Target, a metagenomic AraC-type arabinose-binding/dimerisation domain-containing protein: MKPFRSFARFQIRWKEALGRPECPYLYRWTFLFFGYSIRLHHWLKSDDRRCFHDHSSSLISIILRGHYINVTPTGRHHVKAGSIWRAKAESRHYLDIPKGGAWTLLFFGRPYRKWCFWVDGHRRMRPLKYFHKYGIIQDENYQ

Starting binder, a nanobody: EVQLVESGGGVVQPGGSLRLSCVASRIPFYASFMAWYRQTPGNQRDWLATISDDGDTAYADSVKGRFTVSRDNAKNTVYLQMNSLRPEDTALYYCRDFFGNYWGQGTLVTVSS

The site has two sides. On the target's helical side, Pro127, Leu128, Phe131 and His132 offer a largely hydrophobic surface, flanked by Arg126 and Ile136. On the other, strands and loops present Arg13, Glu16, Leu18, Pro21 and Arg28. The binder starts with Phe33, Phe98 and Phe99 against the hydrophobic surface, acidic CDR2 residues beside target Arg126, and Pro28 and Tyr30 on target Glu16. Numbering is sequential along each chain.

All structures and binding outcomes here are computed predictions, and none has been checked by experiment.

## Candidate 1

What happens to binding if we go with Asp54Glu and Thr57Met?

Result: It is predicted to improve. In CDR2, Glu54 keeps the salt bridge to target Arg126, while Met57, like the threonine, only grazes target Leu128. Binder Tyr30 gains a hydrogen bond to target Arg28, though a little packing is lost elsewhere. The longer acid may reach its partner more comfortably, but neither change is tested alone. This becomes the parent sequence.

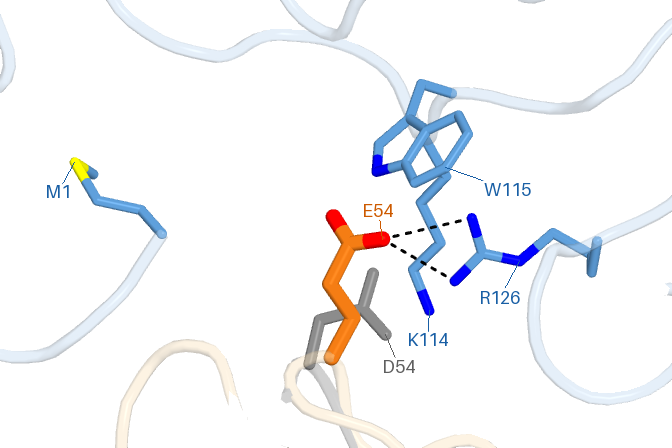
Asp54Glu beside target Lys114, Trp115 and Arg126, with the old side chain gray, the new one orange and target residues blue. Throughout, dashed lines are the polar contacts of just the one model drawn; the text goes by what most predictions agree on, which may be fewer bonds.

## Candidate 2

Do Pro28Ala, Asp56Arg, Ala58Arg and Asn101Ser leave affinity intact?

Result: No, predicted affinity drops sharply, and no reliable complex emerges. In the parent, Asp56 pairs with target Arg126, Ala58 rests on target Leu128, and Pro28 meets target Glu16 and Leu18. Two new arginines facing a positively charged region plausibly cause repulsion.

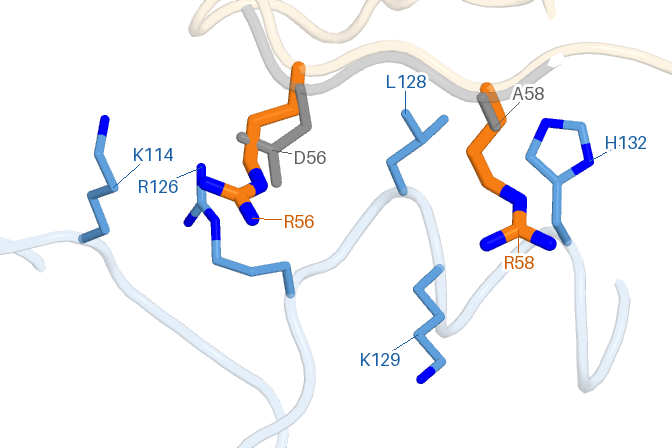
Asp56Arg and Ala58Arg near target Lys114, Arg126, Leu128 and Lys129.

## Candidate 3

Do Glu54Leu and Phe99Asp compromise recognition of the target?

Result: Yes, severely in the prediction, which leaves the binder's position uncertain. Leu54 cannot form the salt bridge to target Arg126, and Asp99 puts a charge where a CDR3 ring lay against target Phe131 and Ile136. Either could be costly.

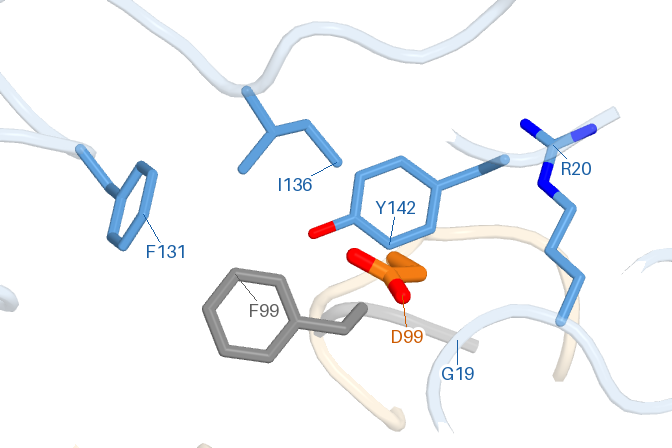
Phe99Asp, overlaid on the parent's pose, near target Phe131 and Ile136.

## Candidate 4

Would I regret ordering Phe33Gly with Asn101Glu, binding-wise?

Result: Probably; predicted binding is much worse, with no dependable placement. Glycine removes the CDR1 ring that covers target Pro127, Leu128 and Phe131. That seems the likelier cause, since Asn101 only brushes target Arg20.

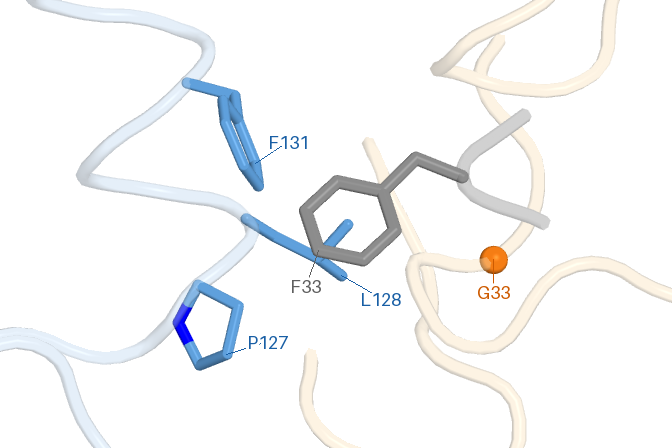
Phe33Gly beside target Pro127, Leu128 and Phe131.

## Candidate 5

What happens when the binder carries Phe33Tyr, Ser52Pro, Ala58Tyr and Phe98Met?

Result: Predicted binding deteriorates greatly, and no trustworthy arrangement is found. Phe33, Ser52 and Ala58 surround target Leu128, and Phe98 meets target Ile136. Added bulk and a backbone-restricting proline may spoil this fit together.

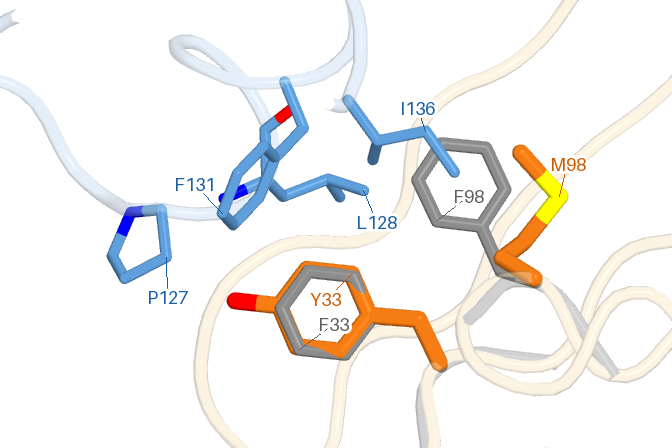
Phe33Tyr and Phe98Met, overlaid on the parent's pose, near target Pro127, Leu128, Phe131 and Ile136.

## Candidate 6

Is the variant with Phe33Asn and Phe99His a poorer binder than the parent sequence?

Result: Yes, it is predicted to be far poorer. Asn33 gives up target Pro127 and Leu128 and scarcely reaches Phe131. His99 still lies against target Phe131 and Ile136, but both replacements are more polar, which probably suits this greasy surface badly.

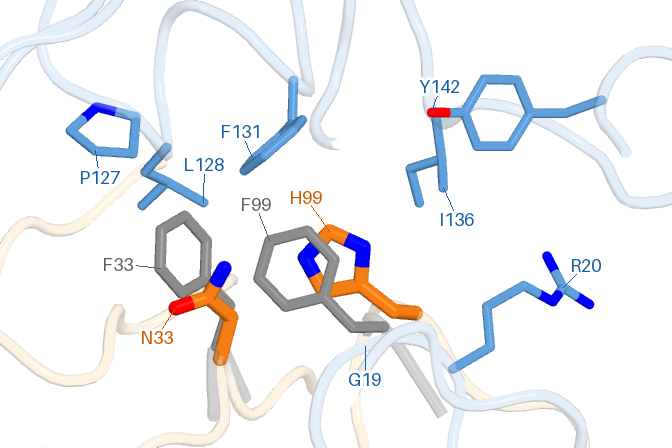
Phe33Asn and Phe99His near target Pro127, Leu128, Phe131 and Ile136.

## Candidate 7

What happens if we go with Asp56Glu and Tyr102Arg?

Result: Predicted binding is roughly unchanged. Glu56 preserves the salt bridge to target Arg126 but leaves Leu128. In CDR3, Arg102 trades packing on target Pro21 for a salt bridge to Glu22, while binder Tyr30 loses its bond to target Arg28. Gains and losses may cancel, and the parent stays.

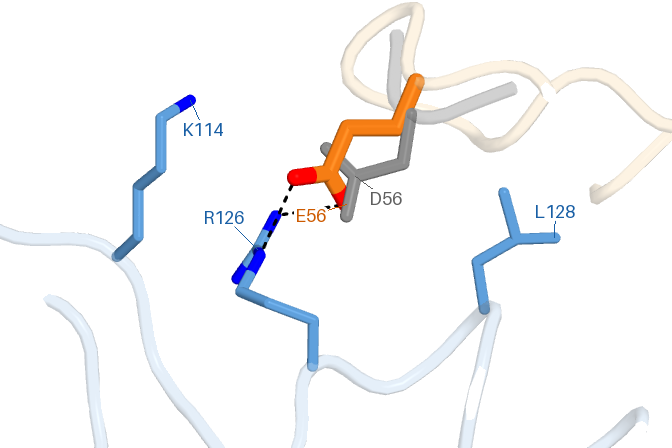
Asp56Glu beside target Lys114, Arg126 and Leu128.

## Candidate 8

Do Ala31Glu, Phe33Tyr, Glu54Asp and Met57Thr leave affinity intact?

Result: No, predicted affinity drops. Glu31 in CDR1 gains a salt bridge to target Arg28 but sits near the like-charged Glu16. Tyr33 keeps the phenylalanine's partners, and Asp54 still pairs with target Arg126. The last two changes undo candidate 1, which may explain part of the decline.

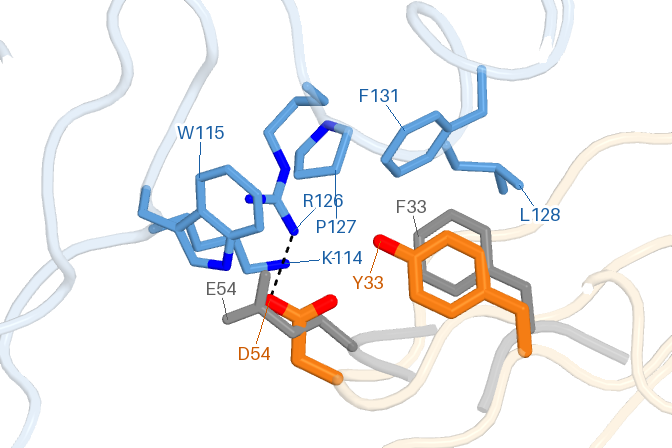
Phe33Tyr and Glu54Asp near target Arg126, Pro127, Leu128 and Phe131.

## Candidate 9

Do Phe98His and Phe99Leu compromise recognition?

Result: Yes, predicted recognition suffers badly. His98 still meets target Ile136, and Leu99 both Phe131 and Ile136, while binder Thr50 loses packing on target His132. These modest differences hardly explain the size of the fall; broad, nonpolar rings may simply fill the space better.

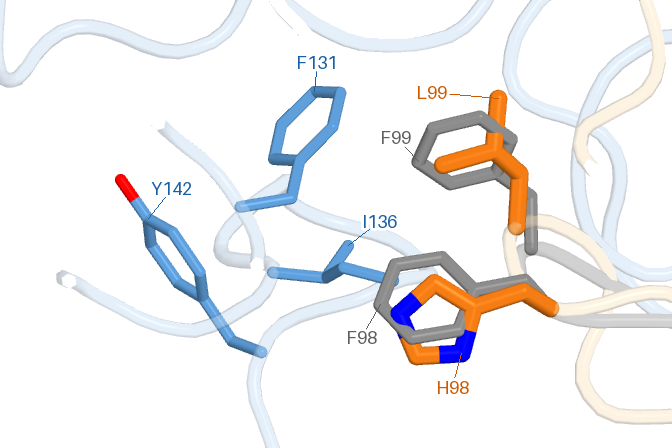
Phe98His and Phe99Leu beside target Phe131, Ile136 and Tyr142.

## Candidate 10

Would I regret ordering Tyr30Lys, Thr50Phe, Ala58Arg and Phe99Val?

Result: Probably; binding is predicted to be far weaker, without a credible pose. Tyr30 had hydrogen-bonded to target Glu16 and Arg28, and Thr50 to target His132. Val99 also offers target Phe131 and Ile136 less surface, and Arg58 brings charge beside target Leu128. No single cause can be identified.

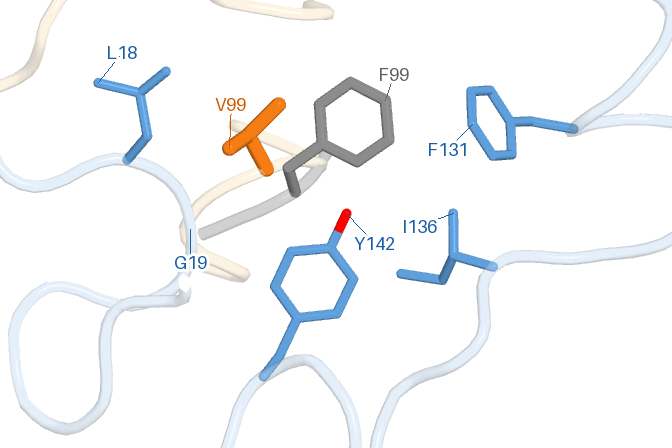
Phe99Val, overlaid on the parent's pose, near target Phe131 and Ile136.

## Candidate 11

What happens when the binder carries Glu54Trp and Gly100Trp?

Result: Predicted binding deteriorates steeply. Trp54 lies against target Ser56, Pro111, Lys114 and Trp115, and Trp100 against target Gly19 and Arg20, with a hydrogen bond to the Gly19 backbone. However, position 54 loses its salt bridge to target Arg126, and binder Thr50 lets go of target His132. The added surface apparently cannot compensate.

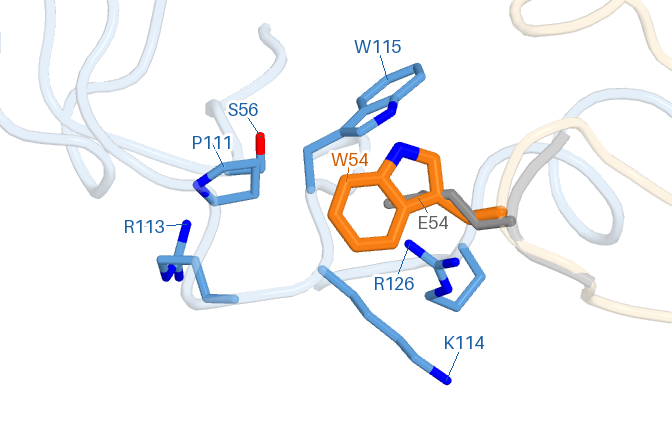
Glu54Trp among target Ser56, Pro111, Lys114, Trp115 and Arg126.

## Candidate 12

Is the variant with Pro28Leu, Glu54Trp, Gly100Thr and Tyr102Met a poorer binder than the parent?

Result: Yes, much poorer by prediction, and its placement is unresolved. The residues touching target Glu16, Leu18 and Pro21 are replaced, and the acid facing target Arg126 is again removed. That fits a need for negative charge at binder position 54, without proving it.

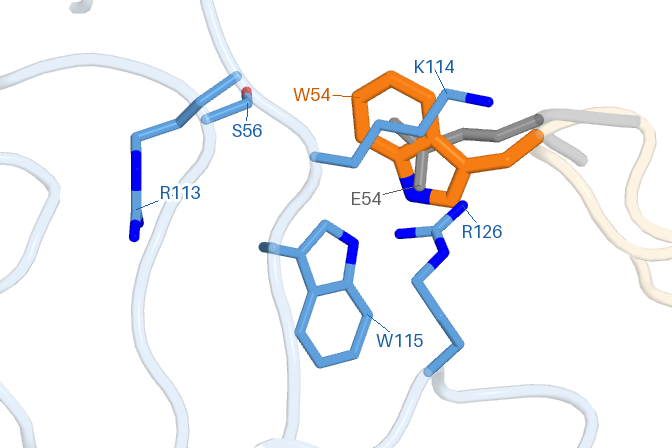
Glu54Trp, overlaid on the parent's pose, near target Lys114, Trp115 and Arg126.

## Candidate 13

What happens if we go with Ala58Pro and Tyr102Trp?

Result: Predicted binding gets much weaker, with no convincing complex. Proline may distort the binder's backbone where Ala58 meets target Leu128, or tryptophan may fit poorly where Tyr102 meets target Pro21.

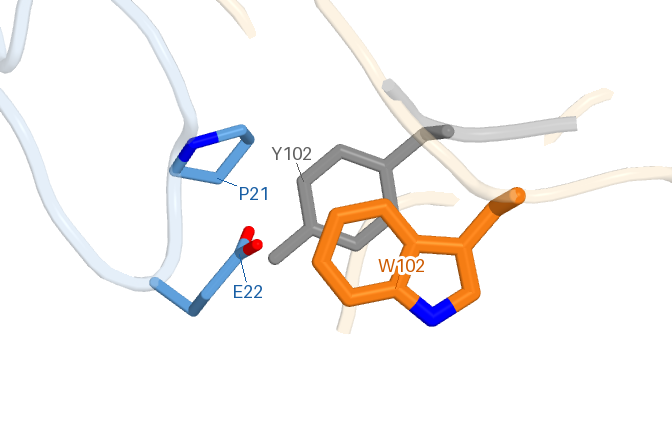
Tyr102Trp beside target Pro21 and Glu22.

## Candidate 14

Do Pro28Phe, Tyr30Leu, Ala58Thr and Arg96Thr leave affinity intact?

Result: No, predicted affinity falls a long way, and the binder shifts. Phe28 moves to target Trp14, while Leu30 loses the tyrosine's hydrogen bonds and only skims target Arg13. Thr58 stays on target Leu128, and position 96 has no lasting contact before or after. CDR1 finds new contacts, but binder Thr50 and Phe99 part from target His132 and Phe131 respectively, probably a poor exchange.

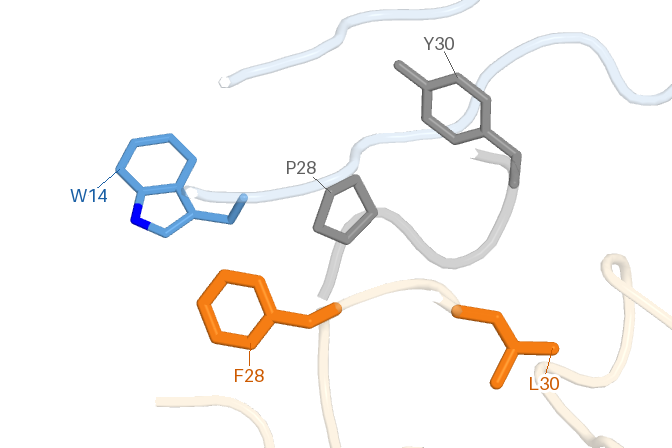
Pro28Phe and Tyr30Leu near target Trp14, with the parent overlaid on the new pose.

## Candidate 15

Do Pro28His and Ala58Leu compromise recognition?

Result: No, predicted recognition improves. Unlike proline, His28 can donate hydrogen bonds, and it bonds to the backbone of target Lys15 and Ala17. Leu58 extends the packing from target Leu128 to His132, adding nonpolar surface without a charge or ring. Binder Ala31 now meets target Leu18, although Tyr30 loses its bonds to target Glu16 and Arg28. Both changes carry forward into the new parent sequence.

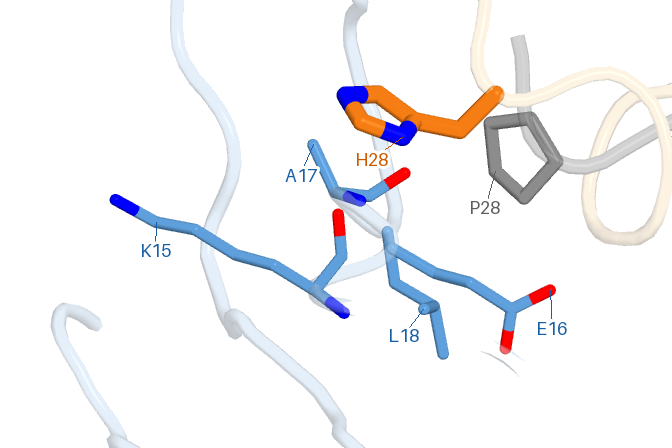
Pro28His beside target Lys15, Glu16, Ala17 and Leu18.

## Candidate 16

Would I regret ordering Ala31Glu with Asp97Asn?

Result: Not really; predicted binding is about the same. Glu31 keeps target Leu18 and adds salt bridges to Arg13 and Arg28, but nearby Glu16 may repel it. Binder His28 also loses its bond to target Lys15. Asn97 rests on target Pro21, as the aspartate did. The parent is retained.

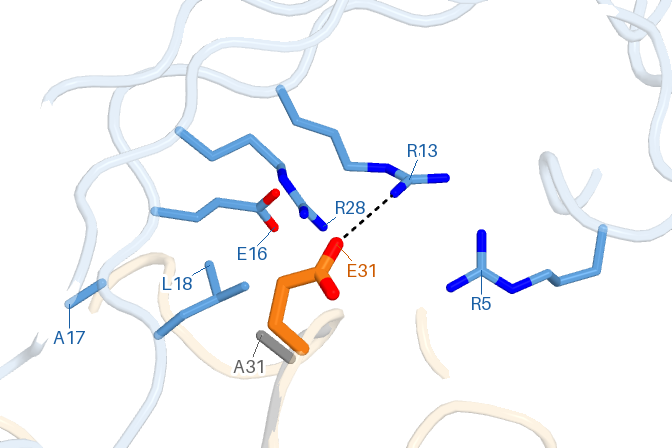
Ala31Glu among target Arg13, Glu16, Leu18 and Arg28.

## Candidate 17

What happens when the binder carries Ala31Glu, Asp97Asn, Phe98Tyr and Tyr102Arg?

Result: Binding is predicted to improve. Glu31 again bridges target Arg13 and Arg28, now with a backbone hydrogen bond to Glu16, and Asn97 stays on target Pro21. Tyr98 swaps packing on target Phe131 and His132 for packing on Leu128 and a hydrogen bond to His132, which binder Thr50 releases. Arg102, like the tyrosine, hardly reaches target Glu22. Comparison with candidate 16 points to the last two changes, more plausibly Tyr98, though it is not isolated. All four are kept.

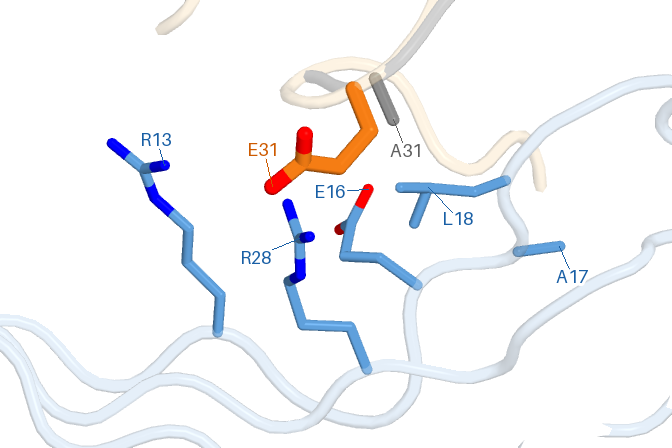
Ala31Glu near target Arg13, Glu16, Leu18 and Arg28.

## What this target wants

Candidate 17 is the best overall, with a confidently modelled interface and far better predicted binding than the start. It carries Pro28His, Ala31Glu, Asp54Glu, Thr57Met, Ala58Leu, Asp97Asn, Phe98Tyr and Tyr102Arg.

Final sequence: EVQLVESGGGVVQPGGSLRLSCVASRIHFYESFMAWYRQTPGNQRDWLATISDEGDMLYADSVKGRFTVSRDNAKNTVYLQMNSLRPEDTALYYCRNYFGNRWGQGTLVTVSS

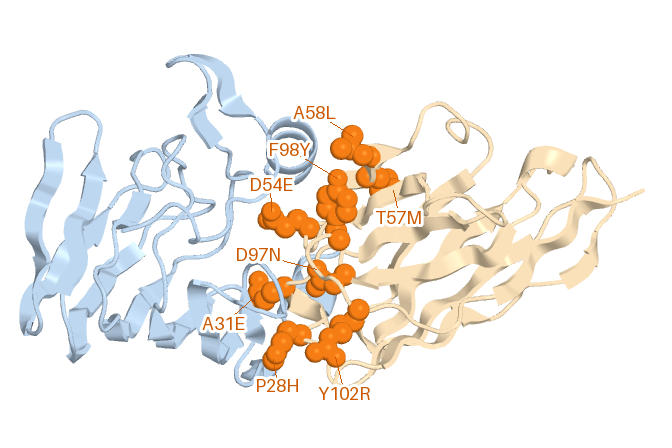
The final complex, with the target pale blue, the binder pale orange and side chains that differ from the start as orange spheres.

The predictions favor a hydrophobic core, with binder Phe33 on target Pro127, Leu128 and Phe131, and binder Phe99 on target Phe131 and Ile136. Every candidate replacing either ring fares worse, though always alongside other changes. Around target Leu128 and His132, they favor leucine at binder position 58 and tyrosine at 98.

At the edges, they favor acids at binder positions 54 and 56 facing target Arg126. On the strand side, the preferred combination is binder His28 by target Glu16, Tyr30 on target Gln11 and Arg13, and Glu31 bridging target Arg13 and Arg28, although Glu31 shows no clear benefit of its own.

The predictions argue against smaller or more polar replacements for the core phenylalanines, arginines or prolines at the tested CDR2 positions, and giving up a salt bridge to target Arg126 for extra bulk.